# Nanobody variants against the OmpA-like domain of BMEII0036

A site made of a helix beside an exposed strand poses two chemical problems. The helix presents nonpolar side chains among polar and charged ones, while the strand edge offers backbone groups that need precisely aligned hydrogen-bond partners. Here that site lay on the OmpA-like domain of BMEII0036, a putative outer membrane lipoprotein of the type IV secretion system of Brucella melitensis biotype 1. All structures and outcomes below were computed, not measured, and real binding may differ.

Target sequence: WPARPPKQTVNVYFPQDVTVFRPTSAQINQLHTLLWPVPKHINVRGLTDNSCPPPGDTQVARVRALAIYNWLINQGVPASRITISYAPVKDYASNAPLSPGRVLNRRVDIEILRK

Starting nanobody (VHH) sequence: EVQLVESGGGLVQPGGSLRLSCAASGFTLSRFFTAWYRQAPGKGRELVAGIFGDSFTLYADSVKGRFTISRDNAKNTLYLQMNSLRPEDTAVYYCAAIKMEETISLTEPDYWGQGTLVTVSS

Structure prediction before any mutation:
Amino acid sequence: WPARPPKQTVNVYFPQDVTVFRPTSAQINQLHTLLWPVPKHINVRGLTDNSCPPPGDTQVARVRALAIYNWLINQGVPASRITISYAPVKDYASNAPLSPGRVLNRRVDIEILRK
Amino acid sequence: EVQLVESGGGLVQPGGSLRLSCAASGFTLSRFFTAWYRQAPGKGRELVAGIFGDSFTLYADSVKGRFTISRDNAKNTLYLQMNSLRPEDTAVYYCAAIKMEETISLTEPDYWGQGTLVTVSS
């Protein structure tokens, strides 16, 4: 049965405590392919470590998402098509082990919606 | 009662400088994404510069290197230092604040000031 085209998601991983977005040439090419023609909407989703304590400061995830937002608008994406969000705890990798799960959660997901 | 009150606009020559201020009351600026937007005649409102947390800033490419956003938490005041001003910087400048909720849009701030006019002309 035909389904609507899936959302396309680009996972951008960051080293520990790094919030600066420094895309490689390959990442830039990938993103430009996805950004043209301009998508209907883009969700920029910041994730935090899966072991976040109760007073968990999501500030790193917020700053990472804002850095990618700034890059997107400077590429010519209309700001009106971009929403910034933070992943709730239930969106974390549910099998996040001691190390690999935390690495997988140090990311921003660029969720591209075409329809 | 939440208020944002801009000041510091005026007429300035090309190449000149201005410092805009935005005094906030009724909420703590440092807990919000706070930003300056501008609206030139006949154009839409655009984000110019934003600040969040202790060190994150962002700038539109058109002002990068010329404008500096800063915040004084003790005075609960946001600033925009504008250097090397150009005629195309002429606009009404608005202070704005966005609650850092689970989902946000930087085109729909929760609070706006009334704006201050900056005119760059010889």

Numbering runs sequentially along each chain and follows no antibody scheme. In the starting model, the binder's Phe33 in CDR1, Phe52, Phe56 and Leu58 in CDR2, and framework Asp61 met the target helix between Gln59 and Asn74. CDR3 paired with the target strand at Ile84 and Tyr86 and reached the loop at Ala79 and Ser80. This design served as the first running best.

Mutant 1 combined L106M and T107Y in CDR3. Leu106 had rested against target Tyr69 and Ile84, and Thr107 against target Ala79 and Ser80. Predicted affinity increased slightly, and both changes were carried forward. The new residues kept those partners, and Met106 also reached target Leu66. The longer, flexible methionine may have fitted better between helix and strand, but this comparison could not separate the changes.

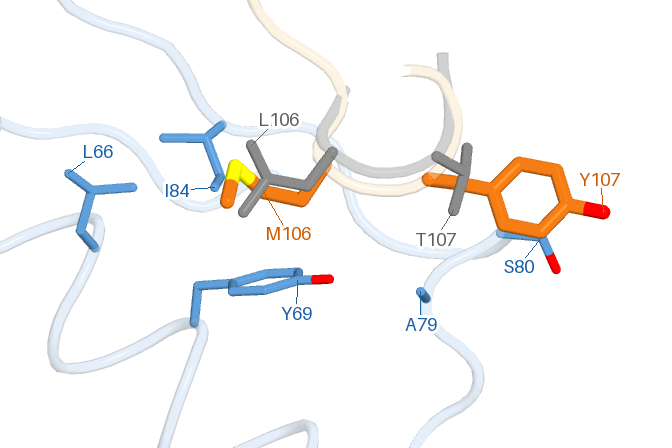
L106M and T107Y with target Leu66, Tyr69, Ala79, Ser80 and Ile84, showing old side chains in gray, new ones in orange and target residues in blue. These views use one predicted model apiece and draw its polar contacts as dashes; some don't hold up in repeat predictions, and the text doesn't count them.

Mutant 2 paired F52Y in CDR2 with E101R in CDR3. Phe52 had touched target Gln59 and Arg62, while Glu101 had no consistent partner. The pair was predicted to be severely damaging and was dropped. The nanobody could no longer be placed reliably on the target. An added hydroxyl might have been hard to accommodate against the helix, although either change could have been responsible.

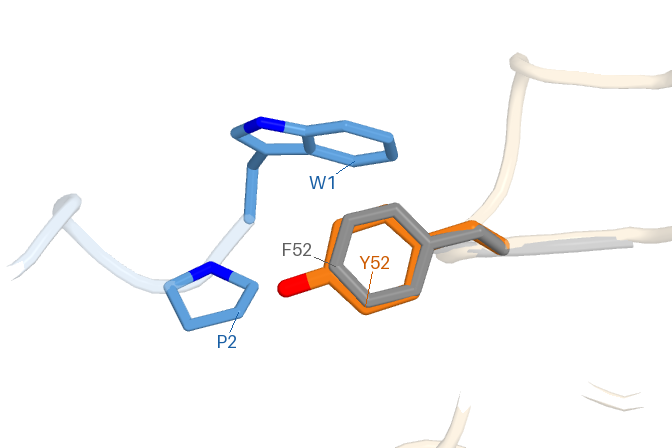
F52Y with target Trp1 and Pro2, the old binder overlaid on the new pose.

Mutant 3 carried F56Y in CDR2, where the phenyl ring had covered target Val63, Leu66 and Ala67. The change was computed to be slightly unfavorable and was not kept. Tyr56 lost Ala67, although binder Leu47 gained contact with target Ile73 and binder Ile104 with target Tyr86. A hydroxyl probably offered little on this nonpolar patch.

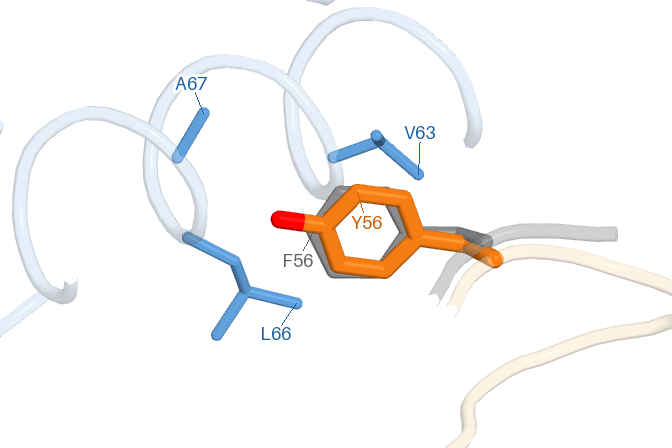
F56Y beside target Val63, Leu66 and Ala67.

Mutant 4 joined F56Y to E101R, changing the same helix-facing ring and the glutamate that lacked a steady contact. Predicted affinity stayed about level, so the running best stood. Tyr56 covered the original patch and hydrogen-bonded to the backbone of target Leu66 and Ala67, while Arg101 only grazed target Arg62 and Tyr86. Elsewhere, binder Asp61 lost its hydrogen bond to target Asn74, and binder Glu102 approached the similarly charged target Asp91. Gains and losses may have cancelled.

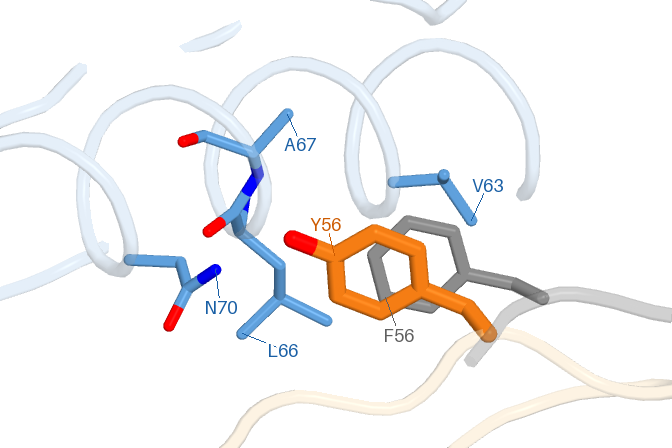
F56Y with target Val63, Leu66, Ala67 and Asn70.

Mutant 5 introduced F52H, replacing the CDR2 ring that lay against target Gln59 and Arg62. This was expected to reduce affinity, and phenylalanine stayed. His52 hydrogen-bonded to Gln59 and touched target Leu66, but no longer leaned on Arg62. The smaller, more polar ring was probably a poorer cover for the helix, despite its hydrogen bond.

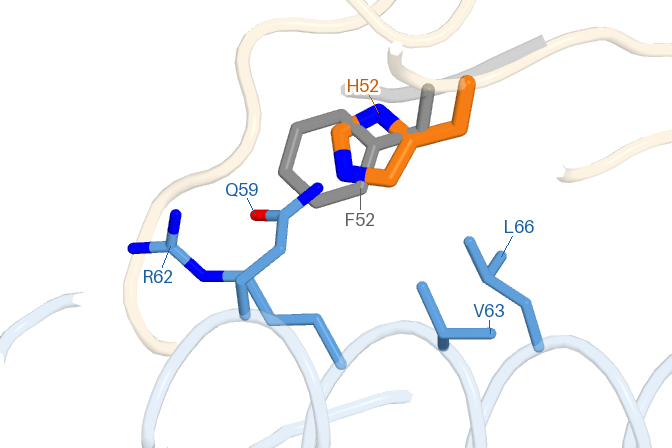
F52H among target Gln59, Arg62, Val63 and Leu66.

Mutant 6 made the change G53L at a CDR2 glycine that had only brushed target Gln59. Predicted affinity decreased sharply, and the change was discarded. No dependable binding orientation emerged, so contacts could not explain the loss. Leucine may have lacked room, or the loop may have needed a backbone shape that glycine adopts more easily.

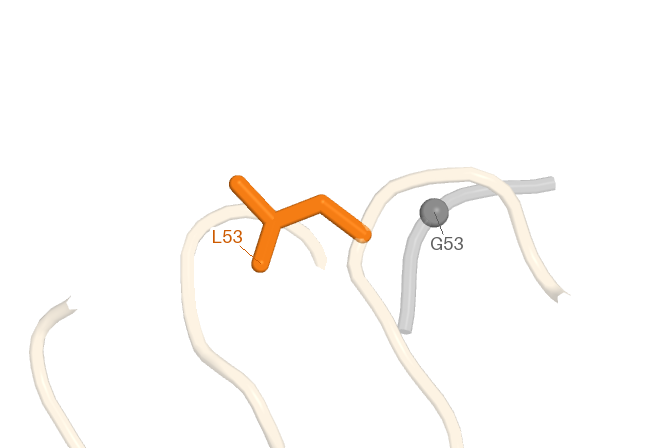
G53L with the old binder overlaid on the new pose and no target residue near enough to draw.

Mutant 7 enlarged the CDR2 ring over target Val63, Leu66 and Ala67 through F56W. The change was predicted to be harmful and was left behind. Trp56 touched the same residues, and binder Glu102 gained target Pro88. These contacts did not account for the result, though the bulkier indole may have fitted less comfortably.

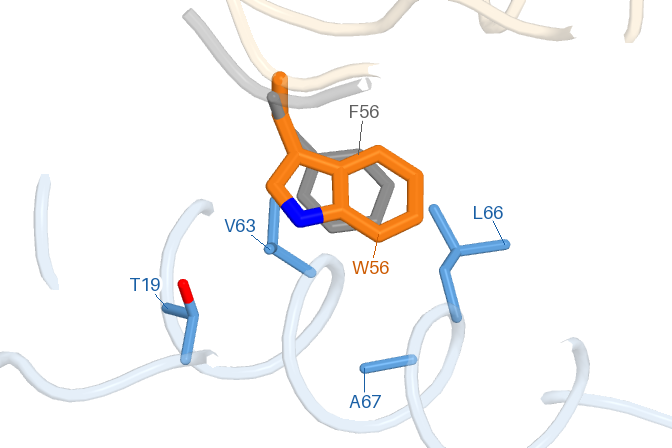
F56W with target Thr19, Val63, Leu66 and Ala67.

Mutant 8 placed E102F in CDR3, where Glu102 had paired backbone to backbone with target Tyr86 and touched target Ala87. It was computed to be strongly unfavorable, leaving the running best unchanged. The modelled placement became too uncertain to interpret. A rigid, bulky ring at this position may have interfered with strand pairing.

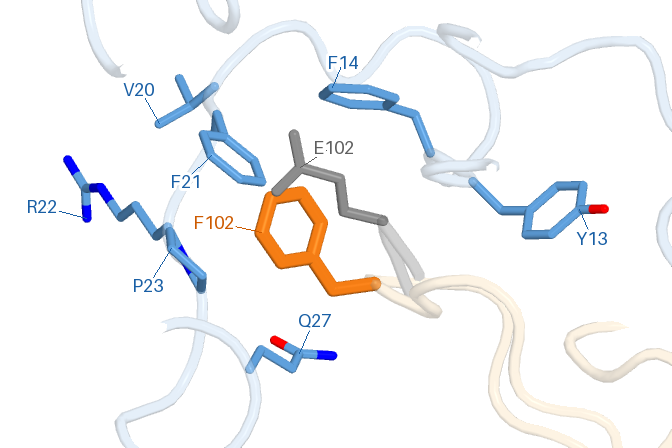
E102F with target Tyr13, Phe14, Val20, Phe21 and Arg22, the old binder overlaid on the new pose.

Mutant 9 carried Y59L at a CDR2 residue whose backbone had hydrogen-bonded to target Asn70. A slight decrease in predicted affinity followed, and tyrosine was retained. Leu59 made only glancing contact with target Asn70 and Asn74, and binder Phe52 lost target Arg62. The tyrosine ring may have helped to hold the CDR2 backbone against the helix.

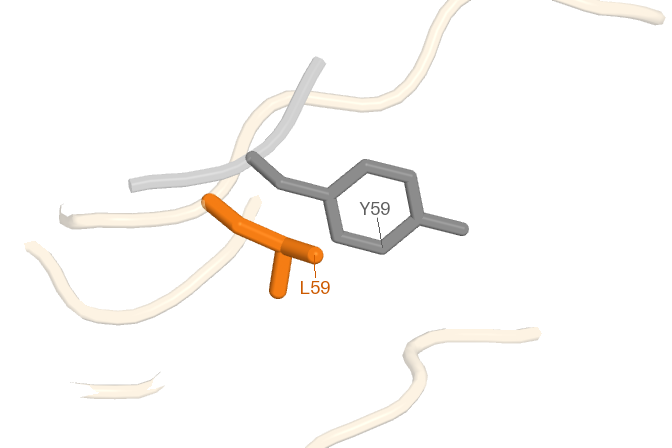
Y59L, with no target residue within drawing distance.

Mutant 10 applied Y107T, restoring the starting CDR3 residue where tyrosine had touched target Ala79 and Ser80. This was predicted to be advantageous and became the running best. Thr107 held the same partners, so the contacts gave no clear reason, though a compact side chain may have suited the loop. With L106M now the only difference from the start, the gain in mutant 1 appeared to belong to methionine.

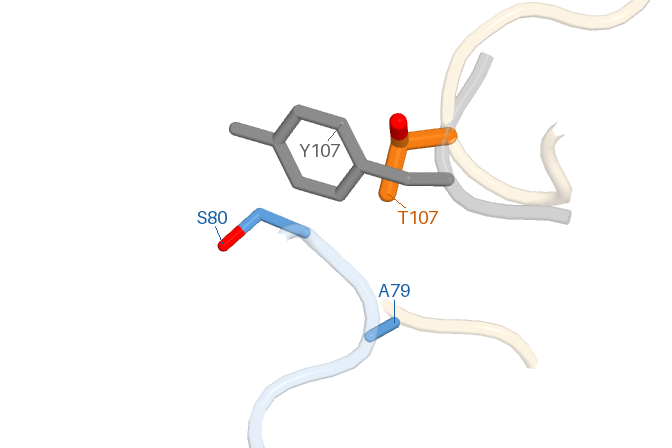
Y107T next to target Ala79 and Ser80.

Mutant 11 brought F56Y into the updated running best, again replacing the ring on target Val63, Leu66 and Ala67. It was predicted to be tolerated, with no real gain, and was not adopted. Tyr56 kept those contacts and hydrogen-bonded to the Ala67 backbone. Such a bond may only have repaid the cost of taking the hydroxyl out of water.

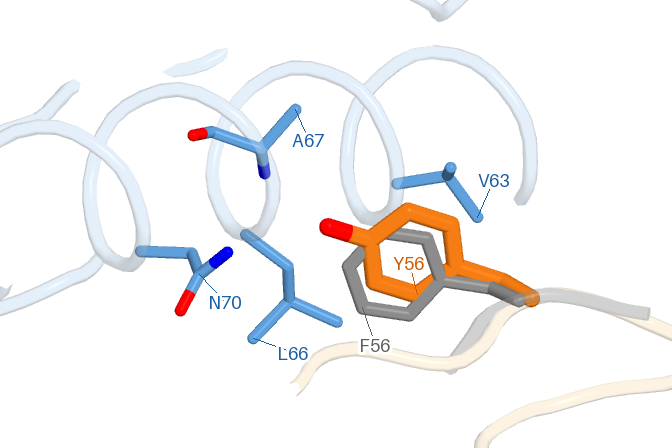
F56Y alongside target Val63, Leu66, Ala67 and Asn70.

Mutant 12 introduced S105R in CDR3, where serine had scarcely reached target Ile82. The change was expected to enhance affinity slightly and was carried forward. Arg105 hydrogen-bonded to the backbone of target Ser80 and to target Thr83, against which it also lay. Its length probably brought hydrogen-bond donors to groups beyond the reach of serine.

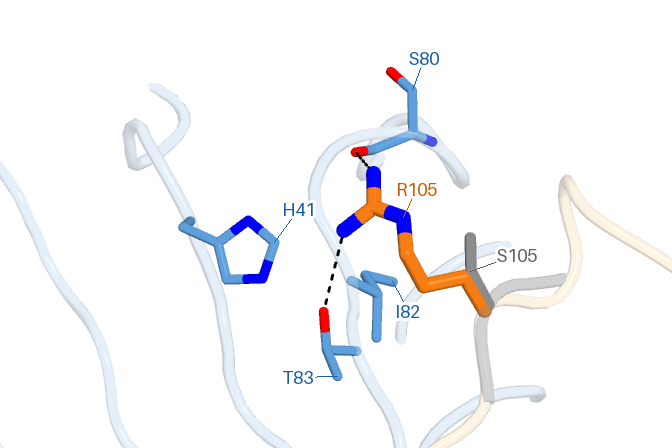
S105R with target His41, Ser80, Ile82 and Thr83.

Mutant 13 used M106L to replace the CDR3 methionine that touched target Leu66, Tyr69 and Ile84. Predicted affinity hardly moved, and Met106 remained. Leu106 gave up Leu66, while the backbone of binder Glu101 gained a hydrogen bond to target Tyr86. Both nonpolar residues seemed to fit, and the earlier advantage of methionine may have depended on the surrounding sequence.

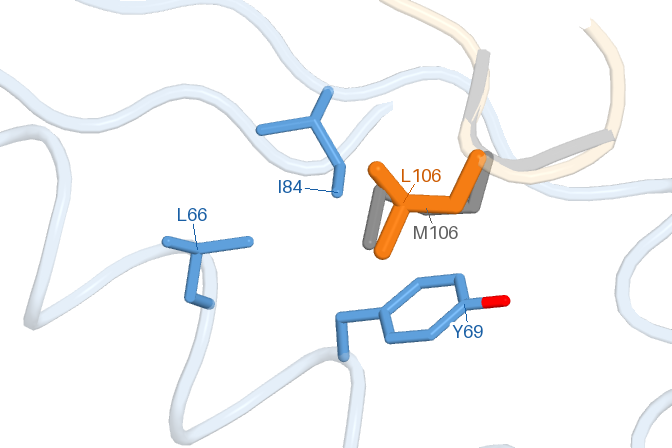
M106L against target Leu66, Tyr69 and Ile84.

Mutant 14 carried E101R alone, at a CDR3 position in marginal contact with target Tyr86. It was computed to be favorable and joined the running best. Arg101 was just as loosely engaged, so direct contacts did not explain the gain. Reversing the charge might have eased repulsion near binder Glu102 and target Asp91. The result also pointed to F52Y as the likelier problem in mutant 2, although the background differed.

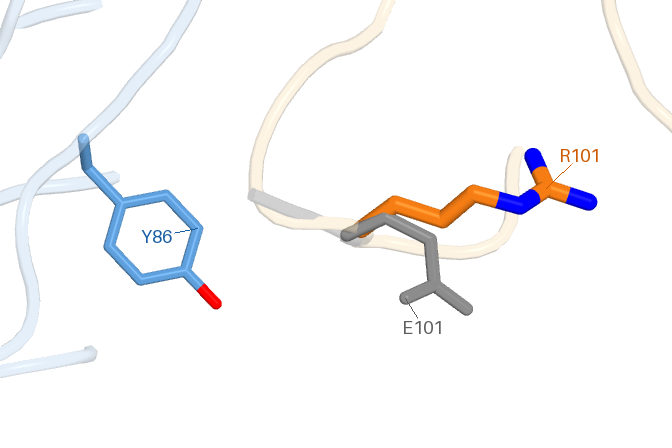
E101R near target Tyr86.

Mutant 15 combined E102V and I104A in CDR3. Glu102 had paired with the backbone of target Tyr86, touched target Pro88 and sat near target Asp91, while Ile104 had met target Ile84 through both backbone and side chain. Together the changes were predicted to be very harmful, and neither was kept. Backbone pairing survived, but the side-chain contacts with Pro88 and Ile84 vanished, as did hydrogen bonds from binder Tyr59 and Asp61 to target Asn74. Lost nonpolar cover over Ile84 was a plausible cause, though neither change was tested alone.

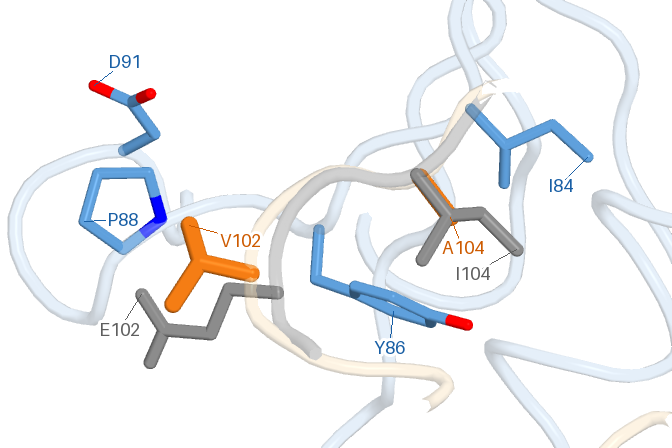
E102V and I104A with target Ile84, Tyr86, Pro88 and Asp91.

Mutant 16 made the change R105N at the CDR3 arginine bonded to target Ser80 and Thr83. Predicted affinity decreased, so arginine stayed. Asn105 lost those bonds and merely skimmed target Ile82, and binder Thr107 slipped away from Ser80. Like serine, asparagine was probably too short to span the gap.

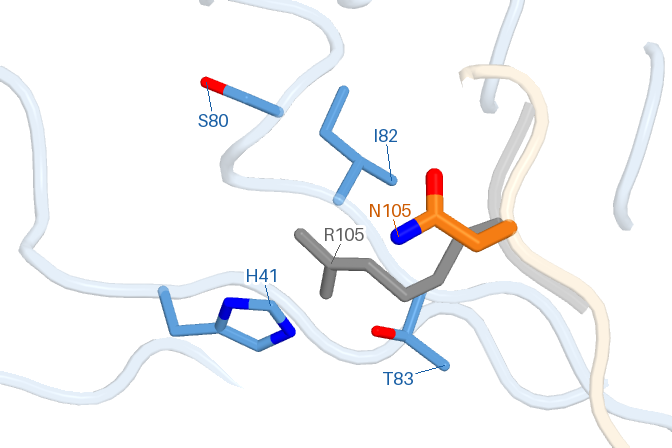
R105N with target His41, Ser80, Ile82 and Thr83.

Mutant 17 tested E102T at the CDR3 glutamate that paired with target Tyr86 beside target Pro88 and Asp91. The change was predicted to be harmless but no better, and the running best stood. Thr102 kept the backbone pairing while shedding both the Pro88 contact and the like-charge approach to Asp91. Relief of repulsion may have balanced the lost packing.

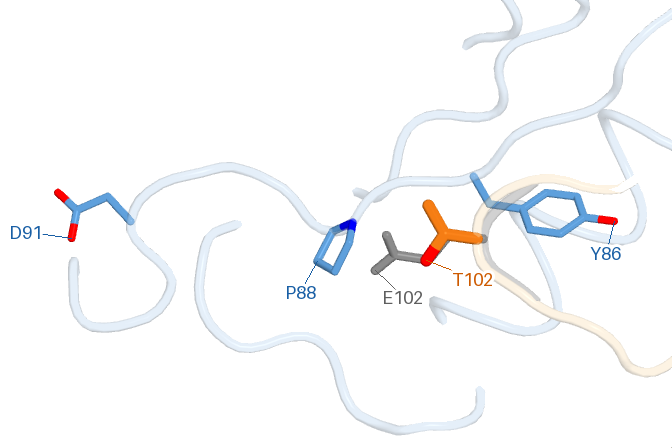
E102T beside target Tyr86, Pro88 and Asp91.

Mutant 18 replaced the same Tyr86-paired glutamate through E102M. Affinity was expected to remain about the same, and Glu102 was retained. Met102 preserved the backbone bond without touching target Pro88, and binder Tyr59 lost its hydrogen bond to target Asn74. Position 102 seemed to work mainly through its backbone, although phenylalanine had suggested a limit on side-chain shape.

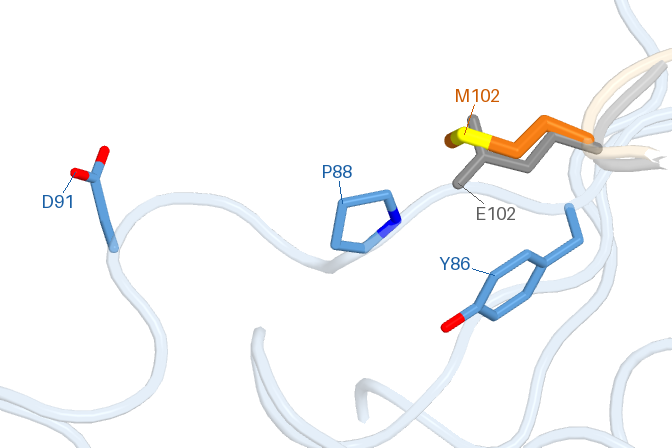
E102M beside target Tyr86, Pro88 and Asp91.

Mutant 19 carried M100F in CDR3, where methionine had lain against target Arg62 and hydrogen-bonded to it through the binder backbone. This was computed to be slightly unfavorable and was not taken up. Phe100 touched Arg62 and target Leu66 but lost the hydrogen bond, and binder Tyr59 and Thr107 also lost contacts. The stiffer ring may have nudged the nanobody out of position.

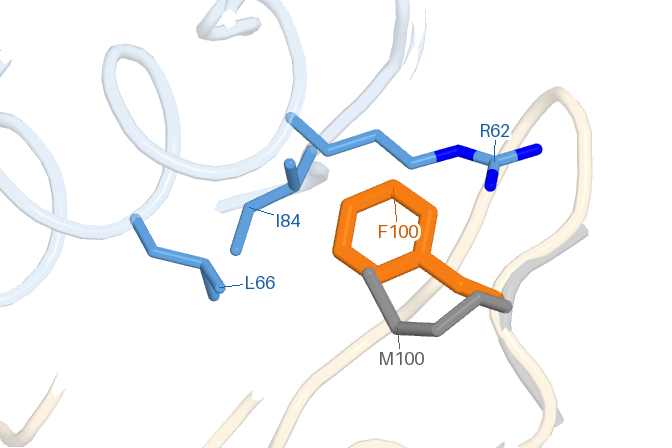
M100F with target Arg62, Leu66 and Ile84.

The best design overall was mutant 14, which differed from the start by E101R, S105R and L106M. Its predicted affinity was far higher than that of the starting nanobody, and its interface was modelled with confidence.

Final sequence: EVQLVESGGGLVQPGGSLRLSCAASGFTLSRFFTAWYRQAPGKGRELVAGIFGDSFTLYADSVKGRFTISRDNAKNTLYLQMNSLRPEDTAVYYCAAIKMRETIRMTEPDYWGQGTLVTVSS

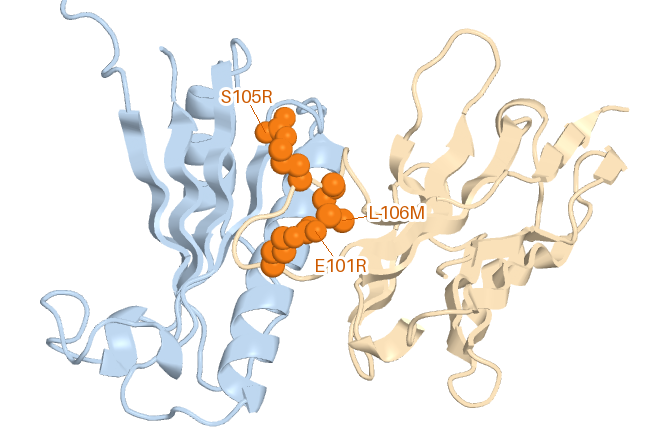
The whole final complex, with the target in pale blue, the binder in pale orange and side chains that differ from the start as orange spheres.

On the target helix, the predictions favored nonpolar rings of moderate size. Binder Phe52 and Phe56 covered the area around target Val63 and Leu66, supported by Phe33 and Leu58, which were never varied. Binder Tyr59 and Asp61 supplied hydrogen bonds to target Asn74, and flexible Met100 suited target Arg62.

Along the target strand, the predictions favored backbone pairing through binder positions 102 and 104, with Ile104 and a methionine or leucine at 106 covering target Ile84. Position 102 accepted glutamate, threonine or methionine. Long, hydrogen-bonding arginine was preferred at 105, compact threonine at 107, and arginine at 101 despite little direct contact.

The changes to avoid, by these predictions, were chiefly leucine at Gly53, phenylalanine at 102, and the pairs F52Y with E101R and E102V with I104A. Histidine at 52, tryptophan at 56 and asparagine at 105 carried smaller but clear predicted costs, and the extra hydroxyl of tyrosine at 56 brought no benefit.